# Nanobody recognition of a Paenibacillus antitoxin domain

The target is an antitoxin Xre/MbcA/ParS-like toxin-binding domain-containing protein from Paenibacillus, possibly a single domain of it: MRDIYLKEFKPENWANMVQIYQERYAQVDPAIRAKVVESKIPKEIQIVLLPDMGEYLLTWMDRKVPALGNETPLDYLKSEEGTKALKAAILRMPR

The starting binder is a nanobody (VHH): EVQLVESGGGLVQPGGSLTLSCAASGSPIALYVMAWYRQAPGKKRELVAGIKLSGGTDYMDSVKGRFTISRDNAKNSVYLQMNSLRAEDTAVYYCAARELWAREYAYWGQGTLVTVSS

A model of the two together, with the target as the first chain:
């Protein structure tokens, strides 16, 4: 799964998604944002996922995800290529 | 799997209010995107309101400002507050759930009838 997502990753599509989510991220409860801001999760991923997932984001990061080939999002974040692959997977999520 | 049971439907005059409830069992709703759909006789089922794991909400245009979806994960329940009801809101209302990454709602209640009539 990682290689497929890595080949799909387009930085411009990711940057556009982050921009779209900026206002929604700003509207997230500050207490919830505070719990996530100190995590290992890259800021851009927090911006895109927190408005939909809330605090569940912290639990999801350590779960084996079928769409990720039963690896965890934290496993993907161990490398720069894995991070790009994770961003590509996030872009495929149904909204 | 989650099972969903709606309640709170009934007959109401135009301008009136109703609260629909959706009680869930079998799984915690905290793991699901929840929605209310409705279907009027002879019409396609349509999305009325949705609520994400975060509590973020979306509404169809014709109900914005009149309807409010909410969730109470501790009670494993979802609600639809319907105000300023109109004749066109007459329909069977369904509670639905989907997993975060699913494209479609897989779990449905049997529905509760709302009739708005003079």
């Amino acid at each position: 799964m990682r290689d497929i997502y890595l080949k799909e990753f387009k930085p411009e599509n990711w940057a556009n998604m982050v921009q779209i989510y900026q206002e929604r991220y700003a509207q997230v409860d500050p207490a919830i944002r505070a719990k996530v801001v100190e995590s290992k999760i890259p800021k851009e991923i927090q911006i895109v996922l927190l408005p939909d997932m809330g605090e569940y984001l912290l639990t999801w990061m350590d779960r084996k995800v079928p769409a990720l080939g039963n690896e965890t999002p934290l496993d993907y974040l161990k490398s720069e290529e894995g991070t790009k692959a994770l961003k590509a997977a996030i872009l495929r999520m149904p909204r | 799997e989650v099972q969903l049971v709606e309640s709170g439907g009934g007959l109401v005059q135009p301008g009136g209010s109703l609260t629909l409830s959706c009680a869930a069992s079998g799984s915690p709703i905290a793991l699901y995107v929840m929605a209310w759909y409705r279907q009027a006789p002879g019409k396609k089922r349509e999305l009325v309101a949705g609520i994400k794991l975060s509590g973020g909400t979306d509404y169809m245009d014709s109900v914005k400002g009149r309807f409010t979806i909410s969730r109470d994960n501790a009670k494993n329940s979802v609600y639809l507050q319907m105000n300023s009801l109109r004749a066109e809101d007459t329909a069977v209302y369904y509670c639905a759930a989907r997993e975060l990454w699913a494209r479609e709602y897989a779990y449905w209640g049997q529905g509760t009838l709302v009739t708005v009539s003079s």

Numbering is sequential along each chain. The target site combines helices and loops, with the nonpolar Met53, Trp60 and Met93 alongside Tyr56 and the charged Asp52, Arg63 and Arg92. All three nanobody CDR loops reach it.

All structures and binding outcomes here come from computation, not measurement. Each mutant is made from, and compared with, the current lead, initially the starting binder.

## 1. Position 53

Proline in place of Leu53, in CDR2, is predicted to impair binding. Leucine rests against target Met53 and Tyr56, and its backbone hydrogen-bonds to that of target Asp52. The mutant cannot be placed reliably, so the contacts do not explain why proline fares poorly in this background.

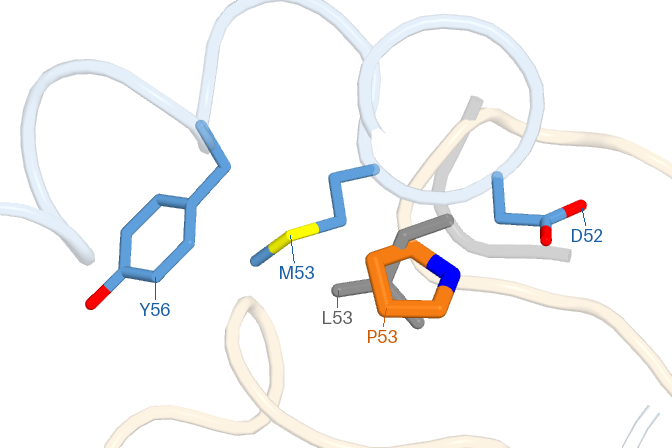
Proline (orange) in place of Leu53 (gray), with target Asp52, Met53 and Tyr56 (blue). In every panel, a dashed line is a polar contact in that particular model; only those that persist from model to model count as bonds in the text.

## 2. Position 102

Tryptophan in place of Ala102, in CDR3, ranks worse. Alanine only grazes target Pro94, and the mutant yields no dependable model. The loop may lack room for an indole ring.

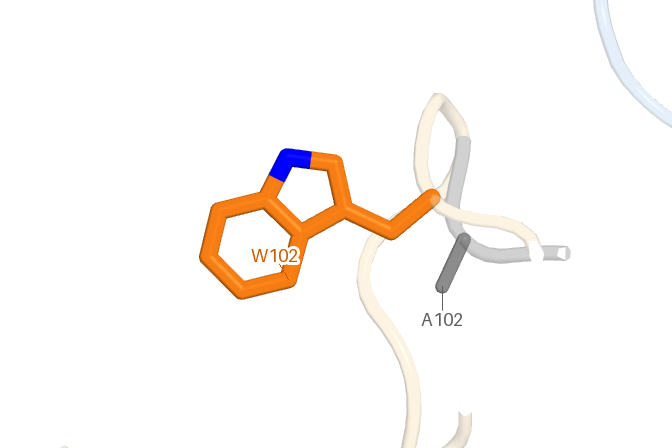
Tryptophan in place of binder Ala102.

## 3. Position 103

With tyrosine in place of Arg103, in CDR3, predicted binding is essentially unchanged. Arginine sits near the similarly charged target Arg92, whereas tyrosine hydrogen-bonds to that residue's backbone and touches target Pro94. These seemingly better contacts bring no net gain, and Arg103 stays.

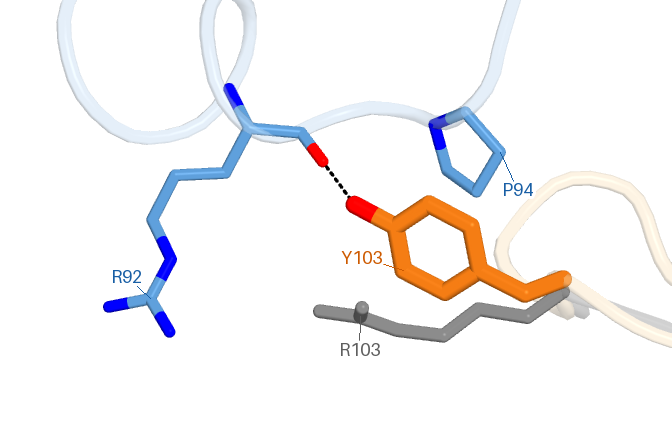
Tyrosine in place of Arg103, with target Arg92 and Pro94.

## 4. Positions 54 and 103

Asparagine in place of Ser54, with phenylalanine in place of Arg103, is expected to reduce affinity. The CDR2 serine hydrogen-bonds to the backbone of target Pro51 and Asp52, a snug setting that may exclude a longer side chain. The mutant has no reliable pose, however, and neither substitution can be blamed alone.

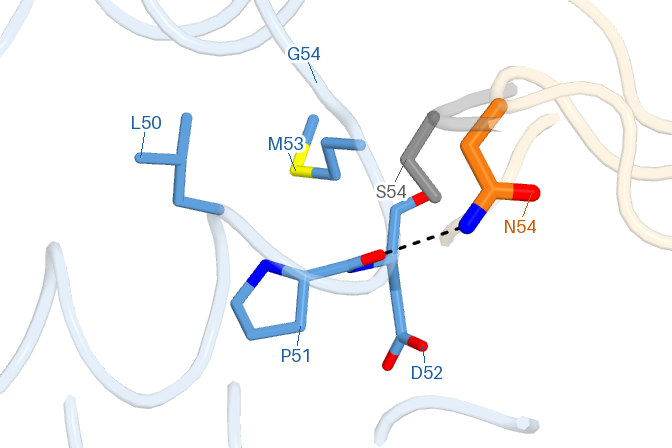
Asparagine in place of Ser54, with target Leu50 through Gly54.

## 5. Positions 98 and 100

Lysine in place of Arg98 and glutamate in place of Leu100, both in CDR3, together rank worse. Arginine only brushes target Arg95, while leucine lies against target Met53. A carboxylate beside that nonpolar side chain is a plausible cost, though the substitutions are not separated and the mutant's placement is uncertain.

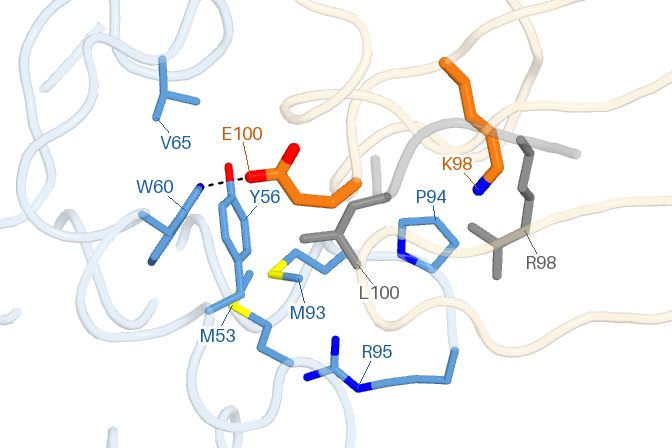
Lysine and glutamate in place of Arg98 and Leu100, with target residues including Met53, Met93 and Arg95.

## 6. Position 31

Glutamate in place of Leu31, in CDR1, is predicted to improve binding. It keeps leucine's contact with target Tyr56 and adds a salt bridge to target Arg63. The charge pair apparently outweighs the loss of a hydrogen bond from binder Ser54 to the backbone of target Asp52. This mutant becomes the current lead.

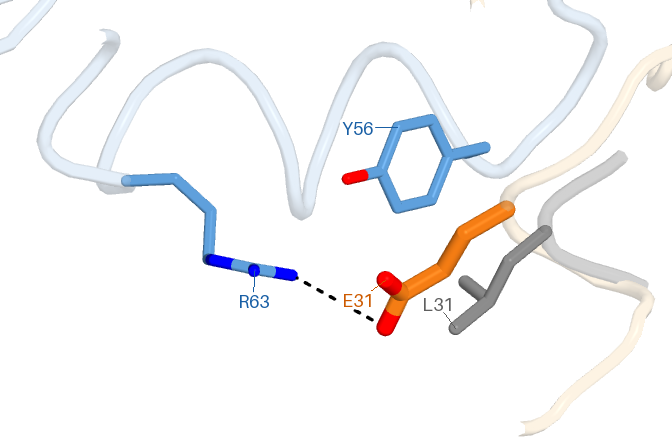
Glutamate in place of Leu31, with target Tyr56 and Arg63.

## 7. Positions 100 and 101

Proline in place of Leu100, with methionine in place of Trp101, is expected to enhance affinity greatly. Proline keeps leucine's contact with target Met53 but gives up Met93. Methionine retains tryptophan's target partners, Trp60, Ala67, Ala89 and Met93, and also reaches Val65, Leu68 and Ile90. Binder Ser54 regains its hydrogen bond, and binder Arg98 settles against target Pro94.

A slender, flexible side chain probably enters this hydrophobic pocket more easily than a rigid ring, and proline may steady the loop. The gain belongs to the pair, and both join the current lead.

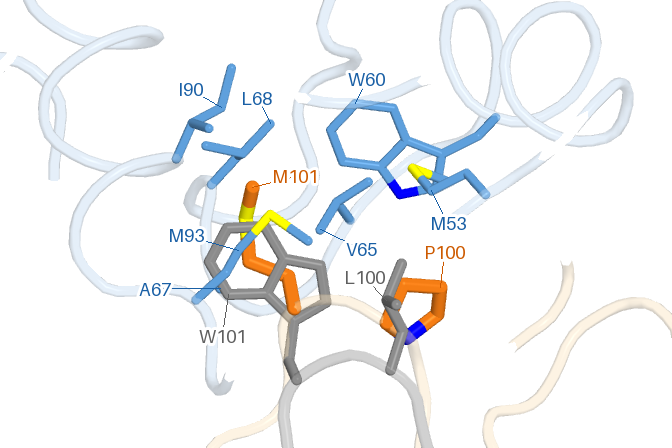
Proline and methionine in place of Leu100 and Trp101, with target residues including Met53, Trp60, Leu68 and Ile90.

## 8. Positions 31 and 101

With leucine in place of Glu31 and lysine in place of Met101, predicted binding is sharply reduced. No trustworthy complex emerges. Leucine cannot form the salt bridge to target Arg63, and lysine would bring a charge into the hydrophobic pocket, so both probably contribute.

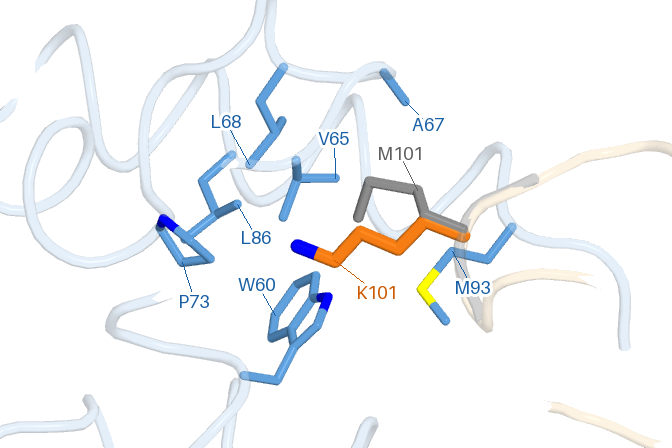
Lysine in place of Met101, laid onto the earlier design's pose, with target residues including Trp60, Leu68 and Met93.

## 9. Positions 31 and 54

Lysine in place of Glu31, with asparagine in place of Ser54, ranks far worse. The mutant's pose is unresolved, but lysine could turn attraction to target Arg63 into repulsion, and asparagine could crowd the target backbone that serine contacts.

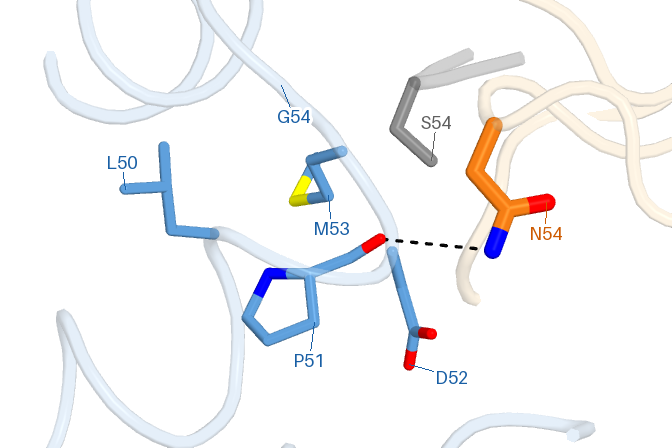
Asparagine in place of Ser54, with target Leu50 through Gly54.

## 10. Position 30

Serine in place of Ala30, in CDR1, leaves predicted binding about the same. Both residues merely skim target Tyr56, and the hydroxyl finds no evident partner. The current lead keeps alanine.

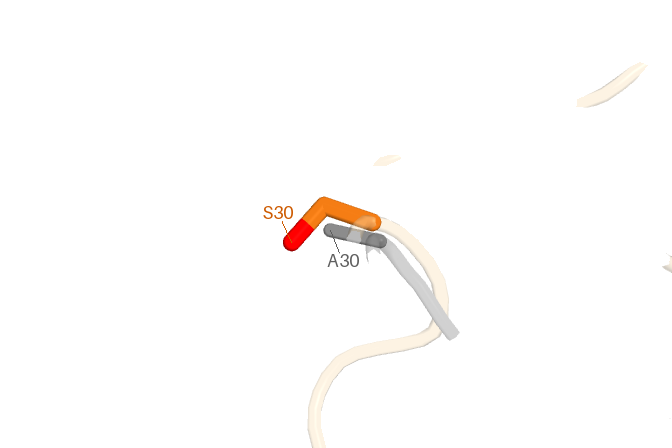
Serine in place of binder Ala30.

## 11. Position 54

Glycine in place of Ser54 ranks about level with the current lead. Serine's side-chain hydrogen bonds to target Pro51 and Asp52 disappear, but the bond between the binder backbone and that of Asp52 survives. The hydroxyl thus seems dispensable, although serine is retained.

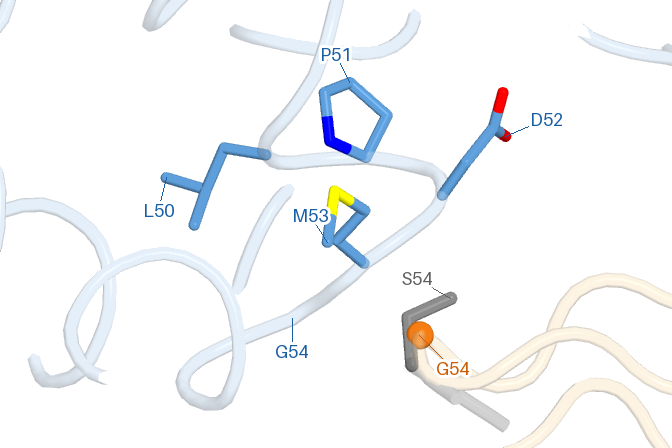
Glycine in place of Ser54, with target Leu50 through Gly54.

## 12. Positions 101 and 103

Tryptophan in place of Met101, with lysine in place of Arg103, is predicted to impair binding severely. Tryptophan loses methionine's pocket contacts and rests on target Pro66 instead. Lysine hardly reaches target Pro94, and binder Arg98 no longer lies against that proline. The vacated pocket is the likelier cause, though lysine's share is not isolated.

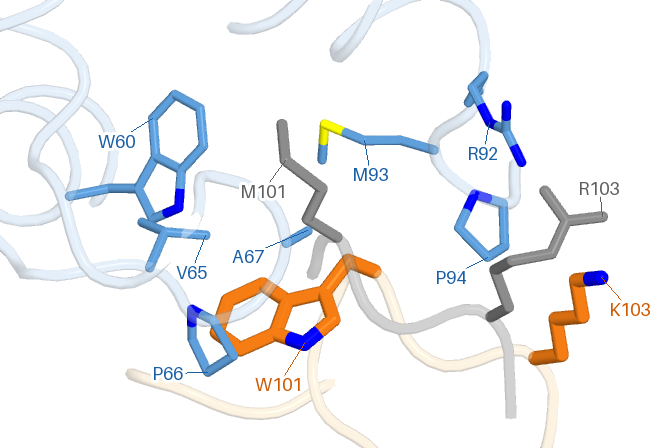
Tryptophan and lysine in place of Met101 and Arg103, with target residues including Trp60, Pro66, Arg92 and Pro94.

## 13. Position 53

With proline in place of Leu53, predicted binding is improved. Proline keeps the contacts with target Met53 and Tyr56 but loses leucine's backbone hydrogen bond to target Asp52, while binder Ser54 gains contact with target Met53. This mutant becomes the current lead.

The same substitution ranks worse in mutant 1, which lacks Glu31, Pro100 and Met101. Proline's rigidity may help only when the other loops are suitably seated.

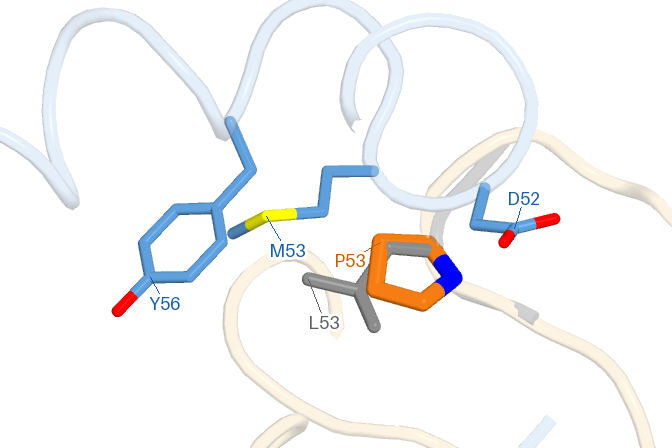
Proline in place of Leu53, with target Asp52, Met53 and Tyr56.

## 14. Position 54

Lysine in place of Ser54 is expected to reduce affinity greatly. Serine fits closely against target Pro51, Asp52 and Met53, whereas the mutant finds no convincing fit. There is probably too little space for a long, charged side chain.

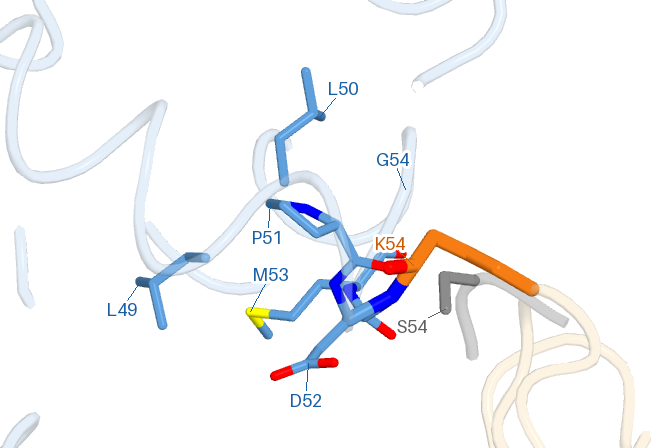
Lysine in place of Ser54, with target Leu49 through Gly54.

## 15. Position 54

Glycine in place of Ser54, now beside binder Pro53, leaves predicted binding essentially unchanged. Of serine's contacts, only the backbone hydrogen bond to target Asp52 remains, again suggesting that small size matters more than the hydroxyl. Serine stays.

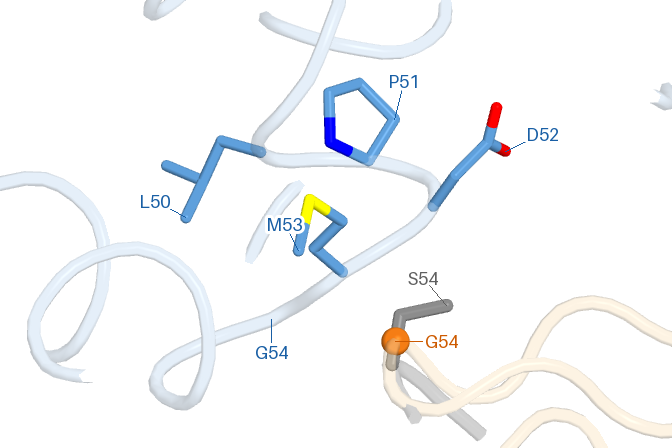
Glycine in place of Ser54, with target Leu50 through Gly54.

## 16. Position 30

Leucine in place of Ala30 ranks about the same. It makes fuller contact with target Tyr56 than alanine does, but perhaps too near the edge of the interface to matter. The substitution is not carried forward.

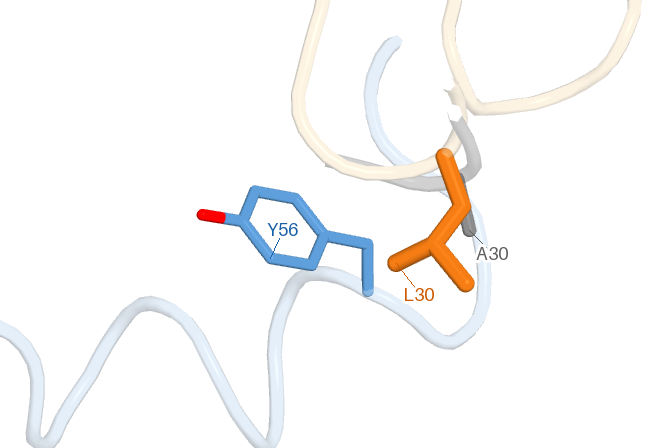
Leucine in place of Ala30, with target Tyr56.

## 17. Position 101

Phenylalanine in place of Met101 is predicted to impair binding severely. The ring keeps contact with target Trp60 and Met93 but trades Ala67, Leu68, Ala89 and Ile90 for Leu49, Met53 and Pro94. Binder Arg98 also loses its contact with target Pro94. This single substitution suggests that the pocket selects for shape as well as hydrophobicity.

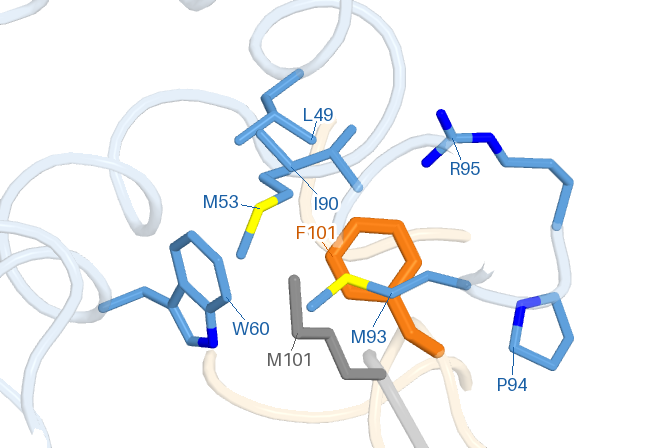
Phenylalanine in place of Met101, with target residues including Leu49, Met53, Trp60 and Met93.

## What the target asks of a binder

Mutant 13 is the best of the series, carrying Glu31, Pro53, Pro100 and Met101. It ranks far better than the start, and its interface is predicted with confidence.

Its sequence is: EVQLVESGGGLVQPGGSLTLSCAASGSPIAEYVMAWYRQAPGKKRELVAGIKPSGGTDYMDSVKGRFTISRDNAKNSVYLQMNSLRAEDTAVYYCAAREPMAREYAYWGQGTLVTVSS

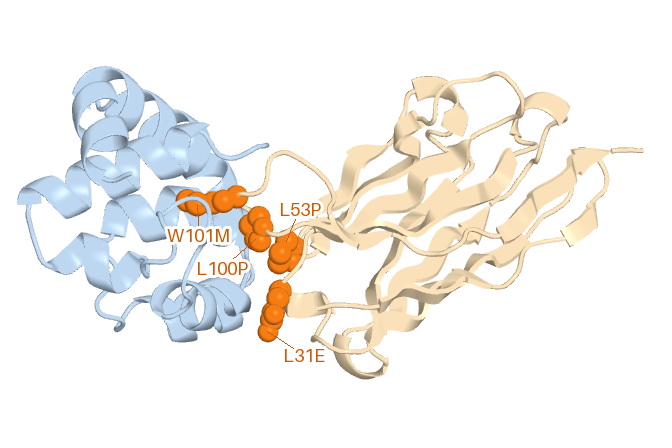
The final complex, with the target pale blue, the binder pale orange and the side chains that differ from the start as orange spheres.

In CDR3, the predictions favor methionine at position 101, reaching into the pocket lined by target Trp60, Ala67, Leu68, Ala89, Ile90 and Met93. Binder Pro100 accompanies it against target Met53, though its separate contribution is unknown. In CDR1, they favor glutamate at 31, paired with target Arg63.

In CDR2, they favor serine or glycine at 54, close to the target backbone, and proline at 53 in the background of the other retained substitutions. Binder Lys52 forms a salt bridge with target Asp52 but is never varied. Binder positions 30 and 103 tolerate the single substitutions tried, without gain.

The predictions argue against aromatic rings at binder position 101, a long side chain at 54 and tryptophan at 102. Less directly, the paired substitutions caution against positive charge at 31 or 101 and negative charge at 100.